User: How does this antibody Fv sit on its target, the RelE toxin of the RelE/RelB toxin-antitoxin system from Pseudomonadota?

Target: MLTTITELPEYIKRADSLLTDFERRAVIDYLAEHPLAGDVMEGTGGIRKLRWGRGSKGKSGGVRVIYYYHDQRIPLYLLTMFGKGERANLSKADRNALSRLVSILVRTALEVNHG

Starting design: VH: EVQLVESGGGLVQPGGSLRLSCAASGFTFDEYAMNWVRQAPGKGLEWVGEIVEALGLLTTHYAESVKGRFTISRDDSKNSLYLQMNSLKTEDTAVYYCAREPFGLGFFTIPNSGDFPWGQGTTVTVSS VL: DIVMTQTPLSLSVTPGQPASISCKSSQSVTVDDIVSHLNWVLQKPGQSPQRLIYEGSKRASGVPDRFSGSGSGTDFTLKISRVEAEDVGVYYCMQSLRGLTFGQGTKLEIK

In silico complex, binder last:
């Protein structure tokens, strides 16, 4: 059983800035095995936040991986990433925009598979 | 001040083609999803399609009635939205509006203002 | 693919009286029971459409408080507590979750 992982261009840009190549691979491998590990962000329609730490230093010095996973019919989308000291919480407006984004991603994935 | 101005409408025969433009100003164009909506004479509003740029992903979606015949594009350097209409039918006769969605999809920088700005429209007439 | 159905399609209202318009969607437009992608749009005679209500119940800037929206999921209502002459036009419900789809419109007239 294989989970397809797709990195969106924003995620690639952020990961290049915040992670080593080894750490990028480790995030992908972890989420391929544990797609439900991140906490669901309510009101987004299934966007998840995974705290990714670096060993014993990861508690406050890690990154937060923002991704979407629903089921195996569509890819797990790596959306973006936040470093230490960046955004602490999402506003209601952020959640509204994210729920719209999820709808776009799902529709795009299903149209590609059917077209 | 947000402004959207459509142009390029006119009279065209069935089977013909026409290209509409929407010039945008007063906001950061490349951060917003854009829509085309039309209204046939004496009829209600009908969505035509969308073009969305979010997280570096550019996607388009179309109403079933126009899919395969219409193409939406954007040129962010010119703050312009386009609708290429091919294989036109008499039922495509309408006023065509461009509309900006009320919030940007570029995460964390653009609040929902409650505004949903529309242009004044441009008229397309498809008849013999 | 979300179909929006409005009732009634026409209203004739004495000034100062209330009006109510119902909108039903074929699928839920409320995400996680929290975020409603339901809008009410007014098109006055000879004008472009303008949004009155977003997120099911929030008034857009400059919209008088006699306009109120309620509902969630698939059932939504727009109410005008006291209709004024300037309120004439066609009212549309519009979902904004998957593209934009509109109800048939409700024409409001003053009798």
């Amino acid at each position: 059983m294989l989970t397809t992982i797709t990195e969106l261009p924003e995620y690639i840009k952020r990961a290049d800035s915040l992670l080593t190549d080894f750490e990028r691979r480790a995030v992908i491998d972890y989420l391929a095995e544990h797609p439900l590990a991140g906490d669901v962000m309510e009101g987004t329609g299934g966007i998840r936040k995974l705290r990714w730490g670096r060993g014993s230093k990861g508690k406050s010095g890690g990154v937060r991986v923002i991704y979407y996973y629903h089921d195996q019919r569509i890819p797990l989308y790596l959306l973006t990433m936040f470093g230490k000291g960046e955004r602490a919480n999402l506003s209601k407006a952020d959640r509204n925009a994210l729920s719209r984004l999820v709808s776009i991603l799902v529709r795009t994935a299903l149209e590609v598979n059917h077209g | 001040e947000v402004q959207l101005v459509e142009s390029g409408g006119g009279l065209v025969q069935p089977g013909g083609s026409l290209r509409l433009s929407c010039a945008a100003s007063g906001f950061t164009f490349d951060e917003y999803a854009m829509n085309w909506v039309r209204q046939a004479p004496g009829k209600g509003l009908e969505w035509v399609g969308e073009i969305v740029e979010a997280l570096g992903l550019l996607t388009t979606h179309y109403a079933e009635s126009v899919k395969g015949r219409f193409t939406i594009s954007r040129d962010d350097s010119k703050n312009s939205l386009y609708l290429q209409m091919n294989s036109l039918k008499t039922e495509d006769t309408a006023v065509y509006y461009c509309a900006r969605e009320p919030f940007g999809l570029g995460f964390f920088t653009i609040p929902n203002s409650g505004d949903f700005p529309w242009g004044q429209g441009t008229t397309v007439t498809v008849s013999s | 693919d979300i179909v929006m159905t409005q009732t009634p399609l026409s209203l004739s209202v004495t000034p100062g009286q209330p009006a109510s318009i119902s909108c039903k969607s074929s699928q839920s437009v409320t995400v996680d029971d929290i975020v409603s992608h339901l809008n009410w749009v007014l098109q006055k005679p000879g004008q472009s459409p303008q949004r009155l209500i977003y997120e099911g119940s929030k008034r857009a800037s400059g919209v008088p408080d006699r306009f109120s929206g309620s509902g969630s999921g698939t059932d939504f209502t727009l109410k005008i507590s006291r209709v004024e002459a300037e309120d004439v036009g066609v009212y549309y419900c519009m979902q904004s979750l998957r593209g934009l789809t509109f109800g048939q419109g409700t024409k409001l007239e003053i009798k």

Reply: All structures and binding outcomes here are computed, not measured. H: and L: mark the antibody's heavy and light chains, target residues have no prefix, and numbering is sequential along each chain.

The Fv lies across the target helix carrying Asn96 and Arg100, where H:Glu50 and H:Glu101 both form salt bridges with Arg100. H:Leu55 rests against Leu8, Glu10, Leu79 and Leu101, and H:Phe107 against Thr80 and Leu98. L:Asp32 hydrogen-bonds to the loop backbone from Gly43 to Gly45.

User: What does H:alanine 54 to methionine do?

Reply: Predicted affinity is about the same, so the start remains the parent sequence, the best design so far. Methionine packs against Leu101, which alanine only grazes, without evident benefit.

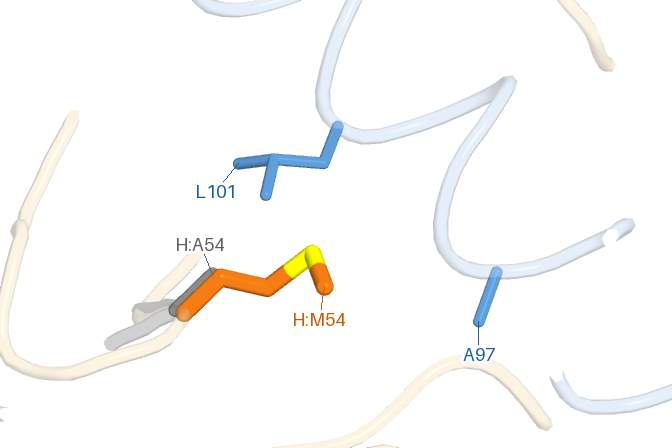
H:alanine 54 to methionine, with the old side chain gray, the new one orange, and target residues Ala97 and Leu101 blue. Only one of the repeated predictions is pictured each time, with dashes for its possible hydrogen bonds; the description keeps to bonds found in a majority of the models.

User: And H:glutamate 50 to leucine?

Reply: Computed binding goes down sharply. The mutant has no reliable pose, plausibly because uncharged leucine cannot keep the salt bridge with Arg100.

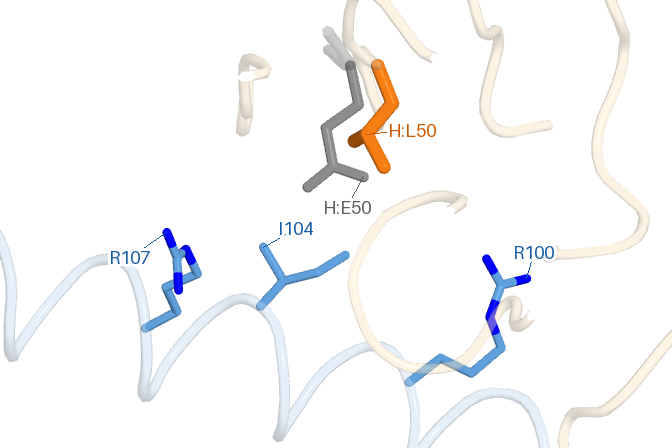
H:glutamate 50 to leucine, near Arg100, Ile104 and Arg107.

User: What about H:glycine 56 to glutamate?

Reply: The predicted effect is negative. Glycine just brushes Pro9, and a charged side chain may not fit there, but the mutant's pose is too uncertain to tell.

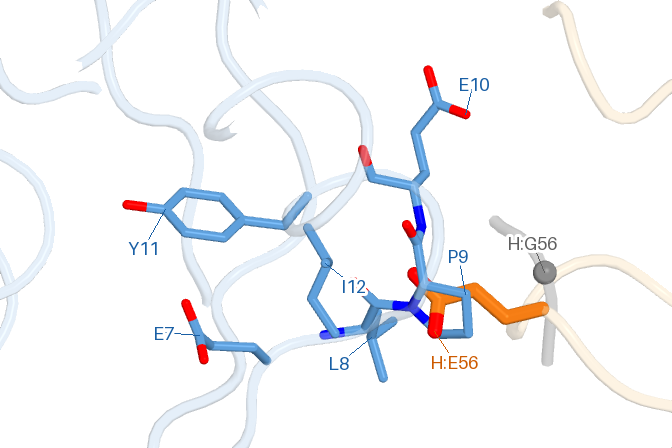
H:glycine 56 to glutamate, laid onto the parent sequence's pose beside target residues Glu7 to Ile12.

User: H:phenylalanine 107 to leucine, with L:valine 35 to isoleucine?

Reply: Computed binding holds about level, and neither edit is kept. Leucine still meets Thr80 and Leu98, while isoleucine adds Arg95 to valine's contacts with Gly43 and Asn96.

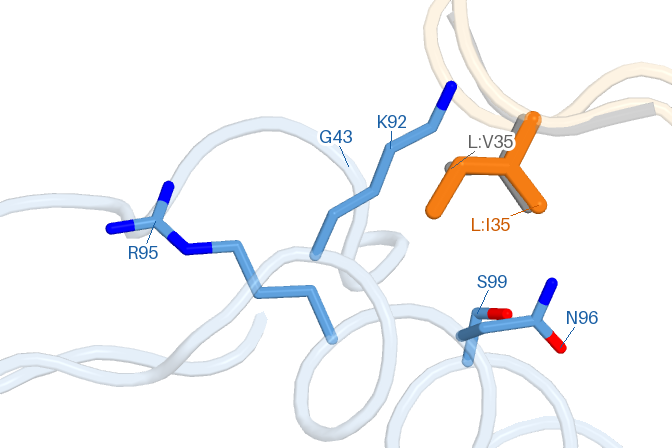
L:valine 35 to isoleucine, near Gly43, Arg95 and Asn96.

User: How does H:leucine 55 to methionine fare?

Reply: Predicted affinity is higher, and this becomes the parent sequence. Methionine retains leucine's contacts, including a backbone hydrogen bond with Glu10, and also reaches Thr80, perhaps through its longer, flexible side chain. H:Trp47 and H:Tyr62 gain contacts with Arg107, which may contribute.

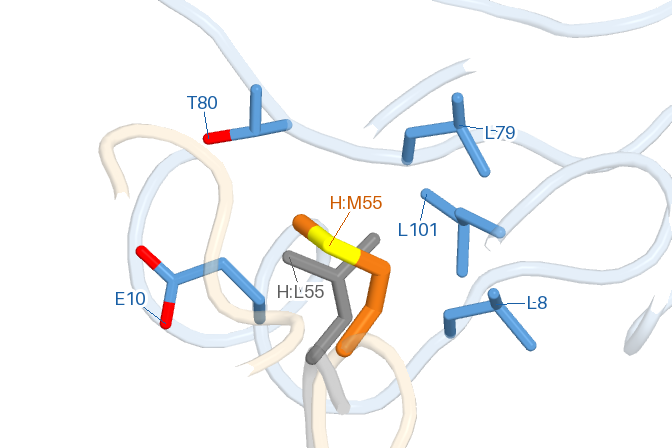
H:leucine 55 to methionine, among Leu8, Glu10, Leu79, Thr80 and Leu101.

User: H:alanine 54 to arginine, together with L:arginine 98 to valine?

Reply: The pair is computed to be strongly unfavorable. L:Val98 settles against Arg107, but H:Arg54 finds no stable partner. H:Met55 loses Leu101, and H:Phe103 and H:Leu105 lose Ala97, suggesting disturbed packing along the helix, though neither edit can be singled out.

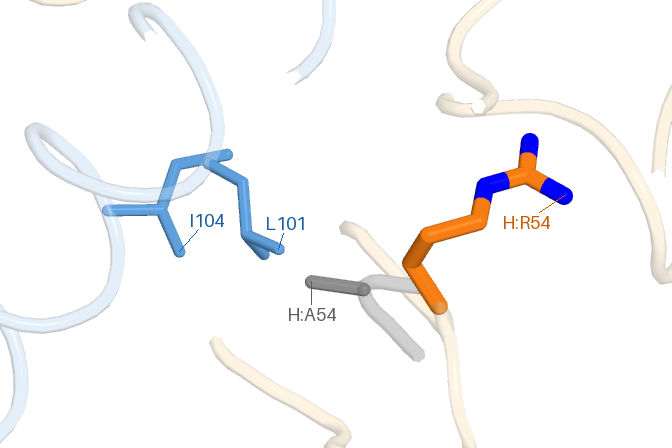
H:alanine 54 to arginine, near Leu101 and Ile104.

User: L:leucine 97 to lysine, plus L:glycine 99 to glutamate?

Reply: Predicted affinity is much lower, and no dependable pose emerges. In the parent sequence, leucine lies against Ser103 and bonds through its backbone to Arg100 and Ser103, while glycine skims Arg100 and Arg107. Two long, charged side chains may disrupt that close approach.

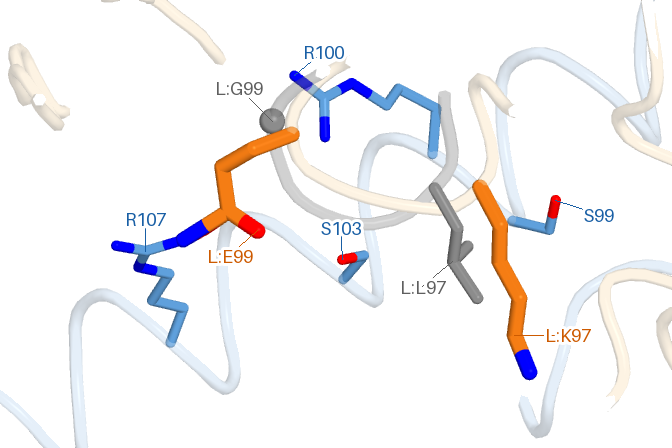
L:leucine 97 to lysine and L:glycine 99 to glutamate, near Arg100, Ser103 and Arg107.

User: What happens with L:valine 35 to glutamine?

Reply: Computed binding goes up, and the edit is carried forward. Glutamine keeps the packing against Gly43 and Asn96 and adds hydrogen bonds to Asn96 and the Lys92 backbone, which valine's side chain cannot make. These and new backbone bonds from L:Ser36 and L:Ser96 may outweigh losses such as the bond between L:Glu55 and Asn96.

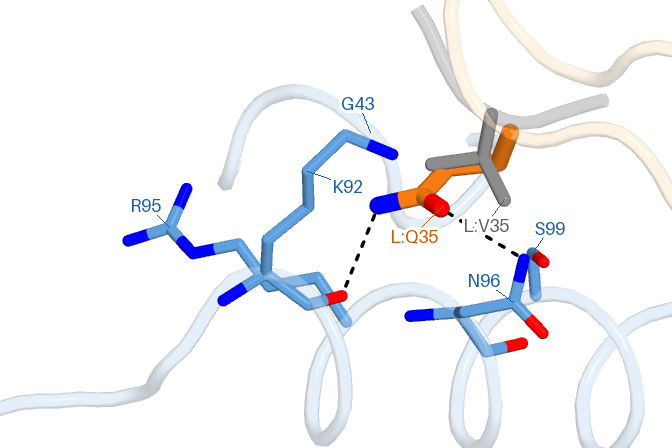
L:valine 35 to glutamine, near Gly43, Lys92 and Asn96.

User: And H:phenylalanine 103 to leucine?

Reply: The predicted effect is roughly neutral, so the parent sequence stays. The ring touches Ala97, Arg100, Leu101 and Ile104, whereas leucine keeps only Arg100. The contacts don't explain why that costs so little.

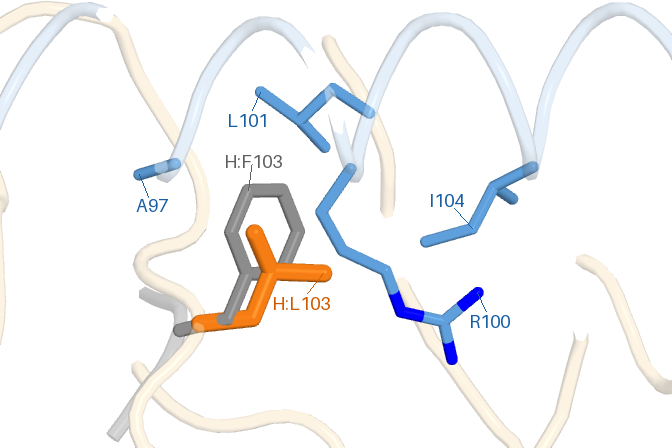
H:phenylalanine 103 to leucine, beside Ala97, Arg100, Leu101 and Ile104.

User: Suppose that edit joins H:alanine 54 to methionine, H:phenylalanine 108 to leucine and L:glutamine 35 to valine?

Reply: Computed binding goes far down. H:Met54 keeps Leu101, H:Leu103 shifts to Asn96 and Ala97, and H:Leu108 trades Arg87 for Phe82. Glutamine's hydrogen bonds vanish, as do those from L:Ser36 and L:Ser96. The cost cannot be assigned to one edit.

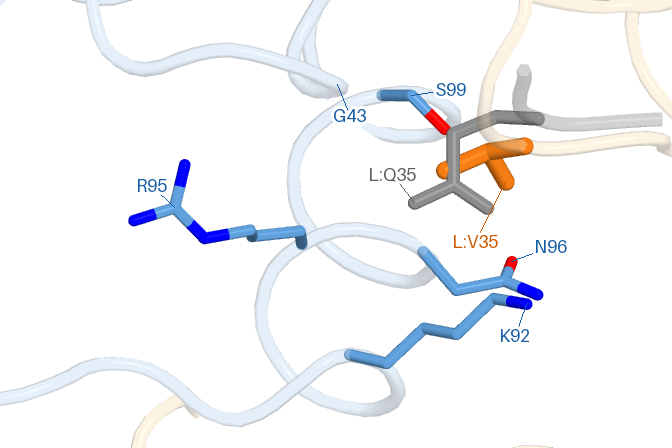
L:glutamine 35 to valine, near Gly43, Lys92 and Asn96.

User: What about H:valine 52 to isoleucine, H:threonine 109 to valine, L:serine 36 to threonine and L:serine 96 to lysine?

Reply: This mutant's predicted affinity is lower. H:Ile52 still meets Ile104, H:Val109 packs more closely against Asp94, and the light-chain positions keep their backbone bonds to Asn96 and Arg100. These contacts offer no clear cause.

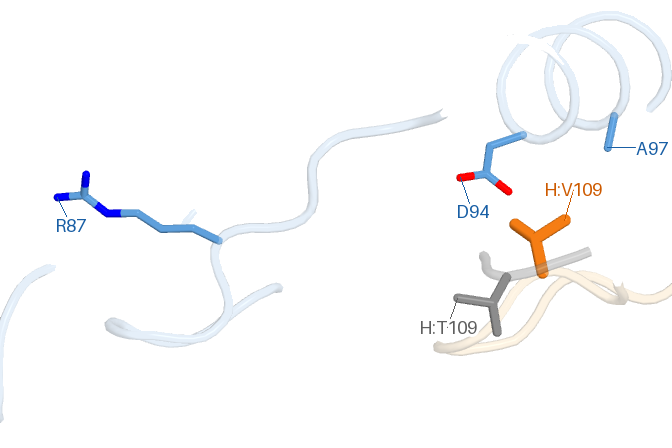
H:threonine 109 to valine, near Arg87, Asp94 and Ala97.

User: And H:alanine 54 to arginine, H:methionine 55 to leucine, L:lysine 58 to aspartate and L:arginine 98 to valine?

Reply: The combination is computed to be favorable and becomes the parent sequence. L:Asp58 forms a salt bridge with Lys92, where the like-charged lysine had no lasting contact. H:Arg54 lies against Leu101, H:Leu55 gives up Thr80 and Leu101, and L:Val98 meets Arg107.

H:Arg54 and L:Val98 fare badly as a pair in an earlier parent sequence, so context matters. The salt bridge may help, or leucine may leave arginine more room, but neither effect is isolated.

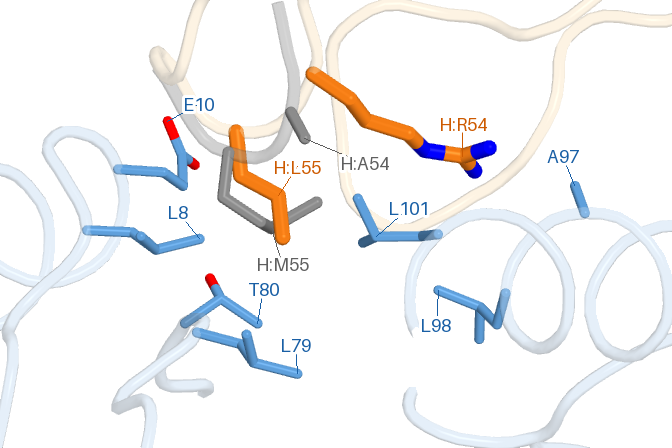
H:methionine 55 to leucine and H:alanine 54 to arginine, near Leu8, Glu10, Leu79 and Leu101.

User: H:arginine 54 to leucine, H:phenylalanine 103 to tyrosine, L:aspartate 32 to glutamate and L:leucine 97 to phenylalanine?

Reply: The predicted effect is strongly negative. H:Leu54 adds Ile104 and L:Phe97 keeps Ser103, but H:Tyr103 leaves Arg100, Leu101 and Ile104 for Ala93 and Asn96. L:Glu32 loses the bond to the Thr44 backbone, so the longer acid may suit that loop less well, although any of the edits could contribute.

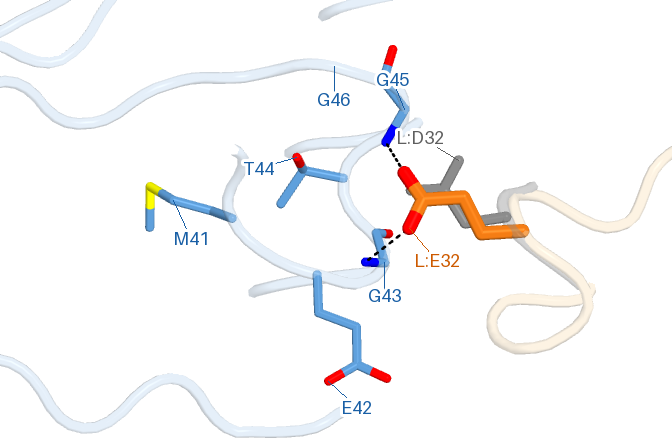
L:aspartate 32 to glutamate, beside Gly43, Thr44 and Gly45.

User: What if H:arginine 54, H:glutamate 101, H:phenylalanine 103 and H:phenylalanine 107 all go to leucine?

Reply: Predicted affinity is far lower. H:Leu54 adds Ile104 and Leu105, but H:Leu101 loses the Arg100 salt bridge and H:Leu103 scarcely reaches the helix. H:Leu107 keeps only Leu98 from a pocket that, in this parent sequence, also includes Met41, Ile66, Thr80, Phe82 and Leu90. Lost charge pairing and lost packing may both matter.

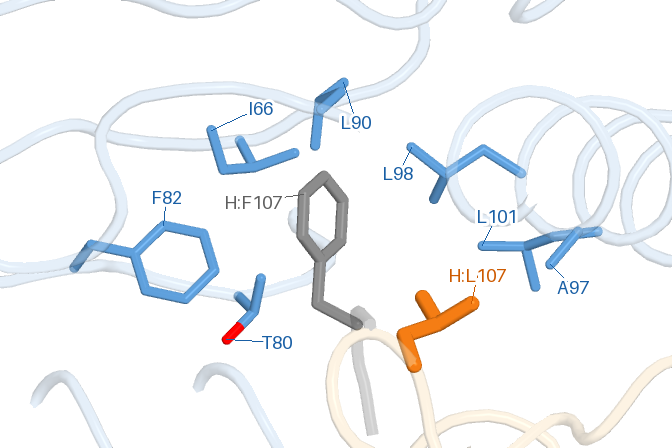
H:phenylalanine 107 to leucine, among Ile66, Thr80, Phe82, Leu90 and Leu98.

User: And H:phenylalanine 107 to valine alone?

Reply: Computed binding goes down steeply. Of that mostly hydrophobic pocket, valine reaches only Leu98 and is probably too short to fill it. Leucine is tolerated in an earlier paired mutant, so bulk may matter more than aromaticity.

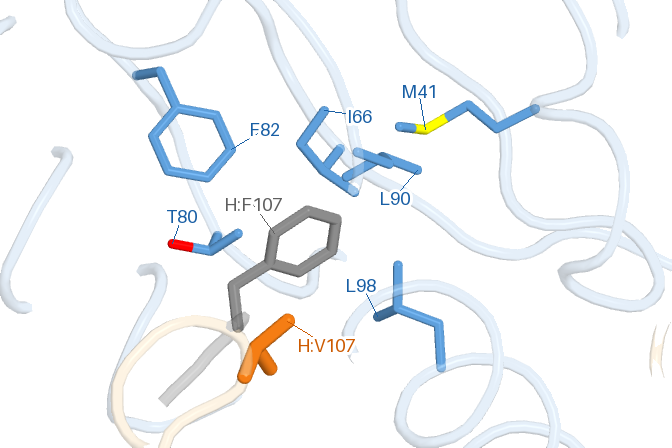
H:phenylalanine 107 to valine, among Met41, Ile66, Phe82, Leu90 and Leu98.

User: H:phenylalanine 103 to leucine, with L:glutamine 35 to valine?

Reply: The predicted effect is positive, and both edits enter the parent sequence. Leucine keeps Arg100 and exchanges Leu101 and Ile104 for Ala97. Valine loses the hydrogen bonds to Asn96 but preserves the packing. New contacts of H:Arg54 with Ala97 and L:Glu55 with Lys92 may compensate. Both edits also occur in a much poorer mutant, so their benefit seems to depend on their surroundings.

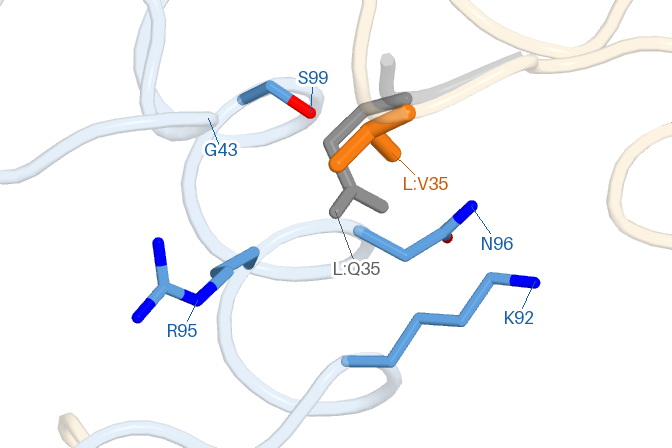
L:glutamine 35 to valine, near Gly43, Arg95 and Asn96.

User: What does L:isoleucine 34 to tyrosine do?

Reply: Predicted affinity is essentially unchanged, and isoleucine stays. Tyrosine keeps Gly43 and swaps Glu42 for Lys92 and Arg95, while the salt bridge from L:Asp58 to Lys92 disappears. Gains and losses may cancel.

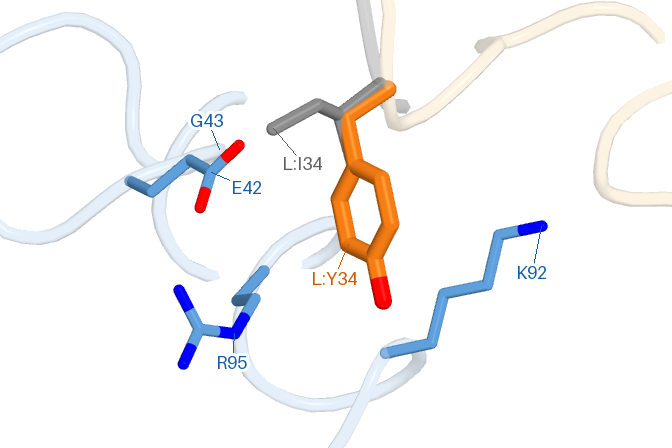
L:isoleucine 34 to tyrosine, near Glu42, Gly43, Lys92 and Arg95.

User: Which design ranks best overall?

Reply: The current parent sequence does: VH: EVQLVESGGGLVQPGGSLRLSCAASGFTFDEYAMNWVRQAPGKGLEWVGEIVERLGLLTTHYAESVKGRFTISRDDSKNSLYLQMNSLKTEDTAVYYCAREPLGLGFFTIPNSGDFPWGQGTTVTVSS VL: DIVMTQTPLSLSVTPGQPASISCKSSQSVTVDDIVSHLNWVLQKPGQSPQRLIYEGSDRASGVPDRFSGSGSGTDFTLKISRVEAEDVGVYYCMQSLVGLTFGQGTKLEIK

It differs from the start by H:Arg54, H:Leu103, L:Asp58 and L:Val98. Its predicted affinity is much higher, and its interface is modelled with confidence.

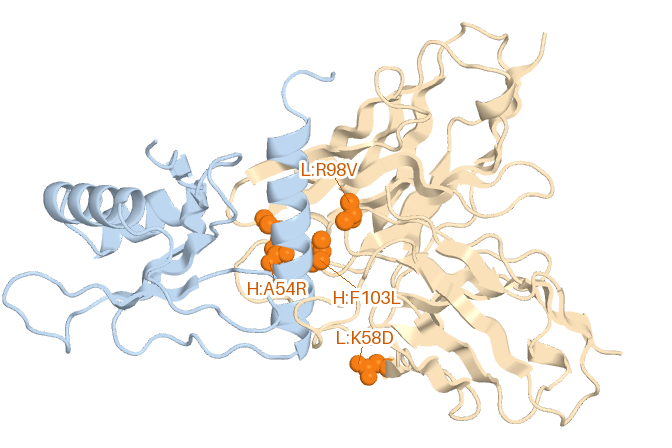
The final complex, with the target pale blue, the binder pale orange, and side chains that differ from the start as orange spheres.

User: So what does this target want from a binder?

Reply: The predictions favor acids facing the helix's basic residues: glutamates at H:50 and H:101 for Arg100 and, less certainly, aspartate at L:58 for Lys92. They favor a large hydrophobic side chain at H:107 for the pocket around Phe82 and Leu98, and leucine or methionine at H:55 against Leu8 and Leu79. The best design also keeps L:Asp32 on the Gly43 loop, L:Leu97 against Ser103 and H:Phe108 by Arg87, though none is varied alone.

The predictions argue against leucine at H:50, glutamate at H:56, valine at H:107, and lysine at L:97 paired with glutamate at L:99. Choices at H:54, H:103 and L:35 depend on the rest of the design and are best judged in combination.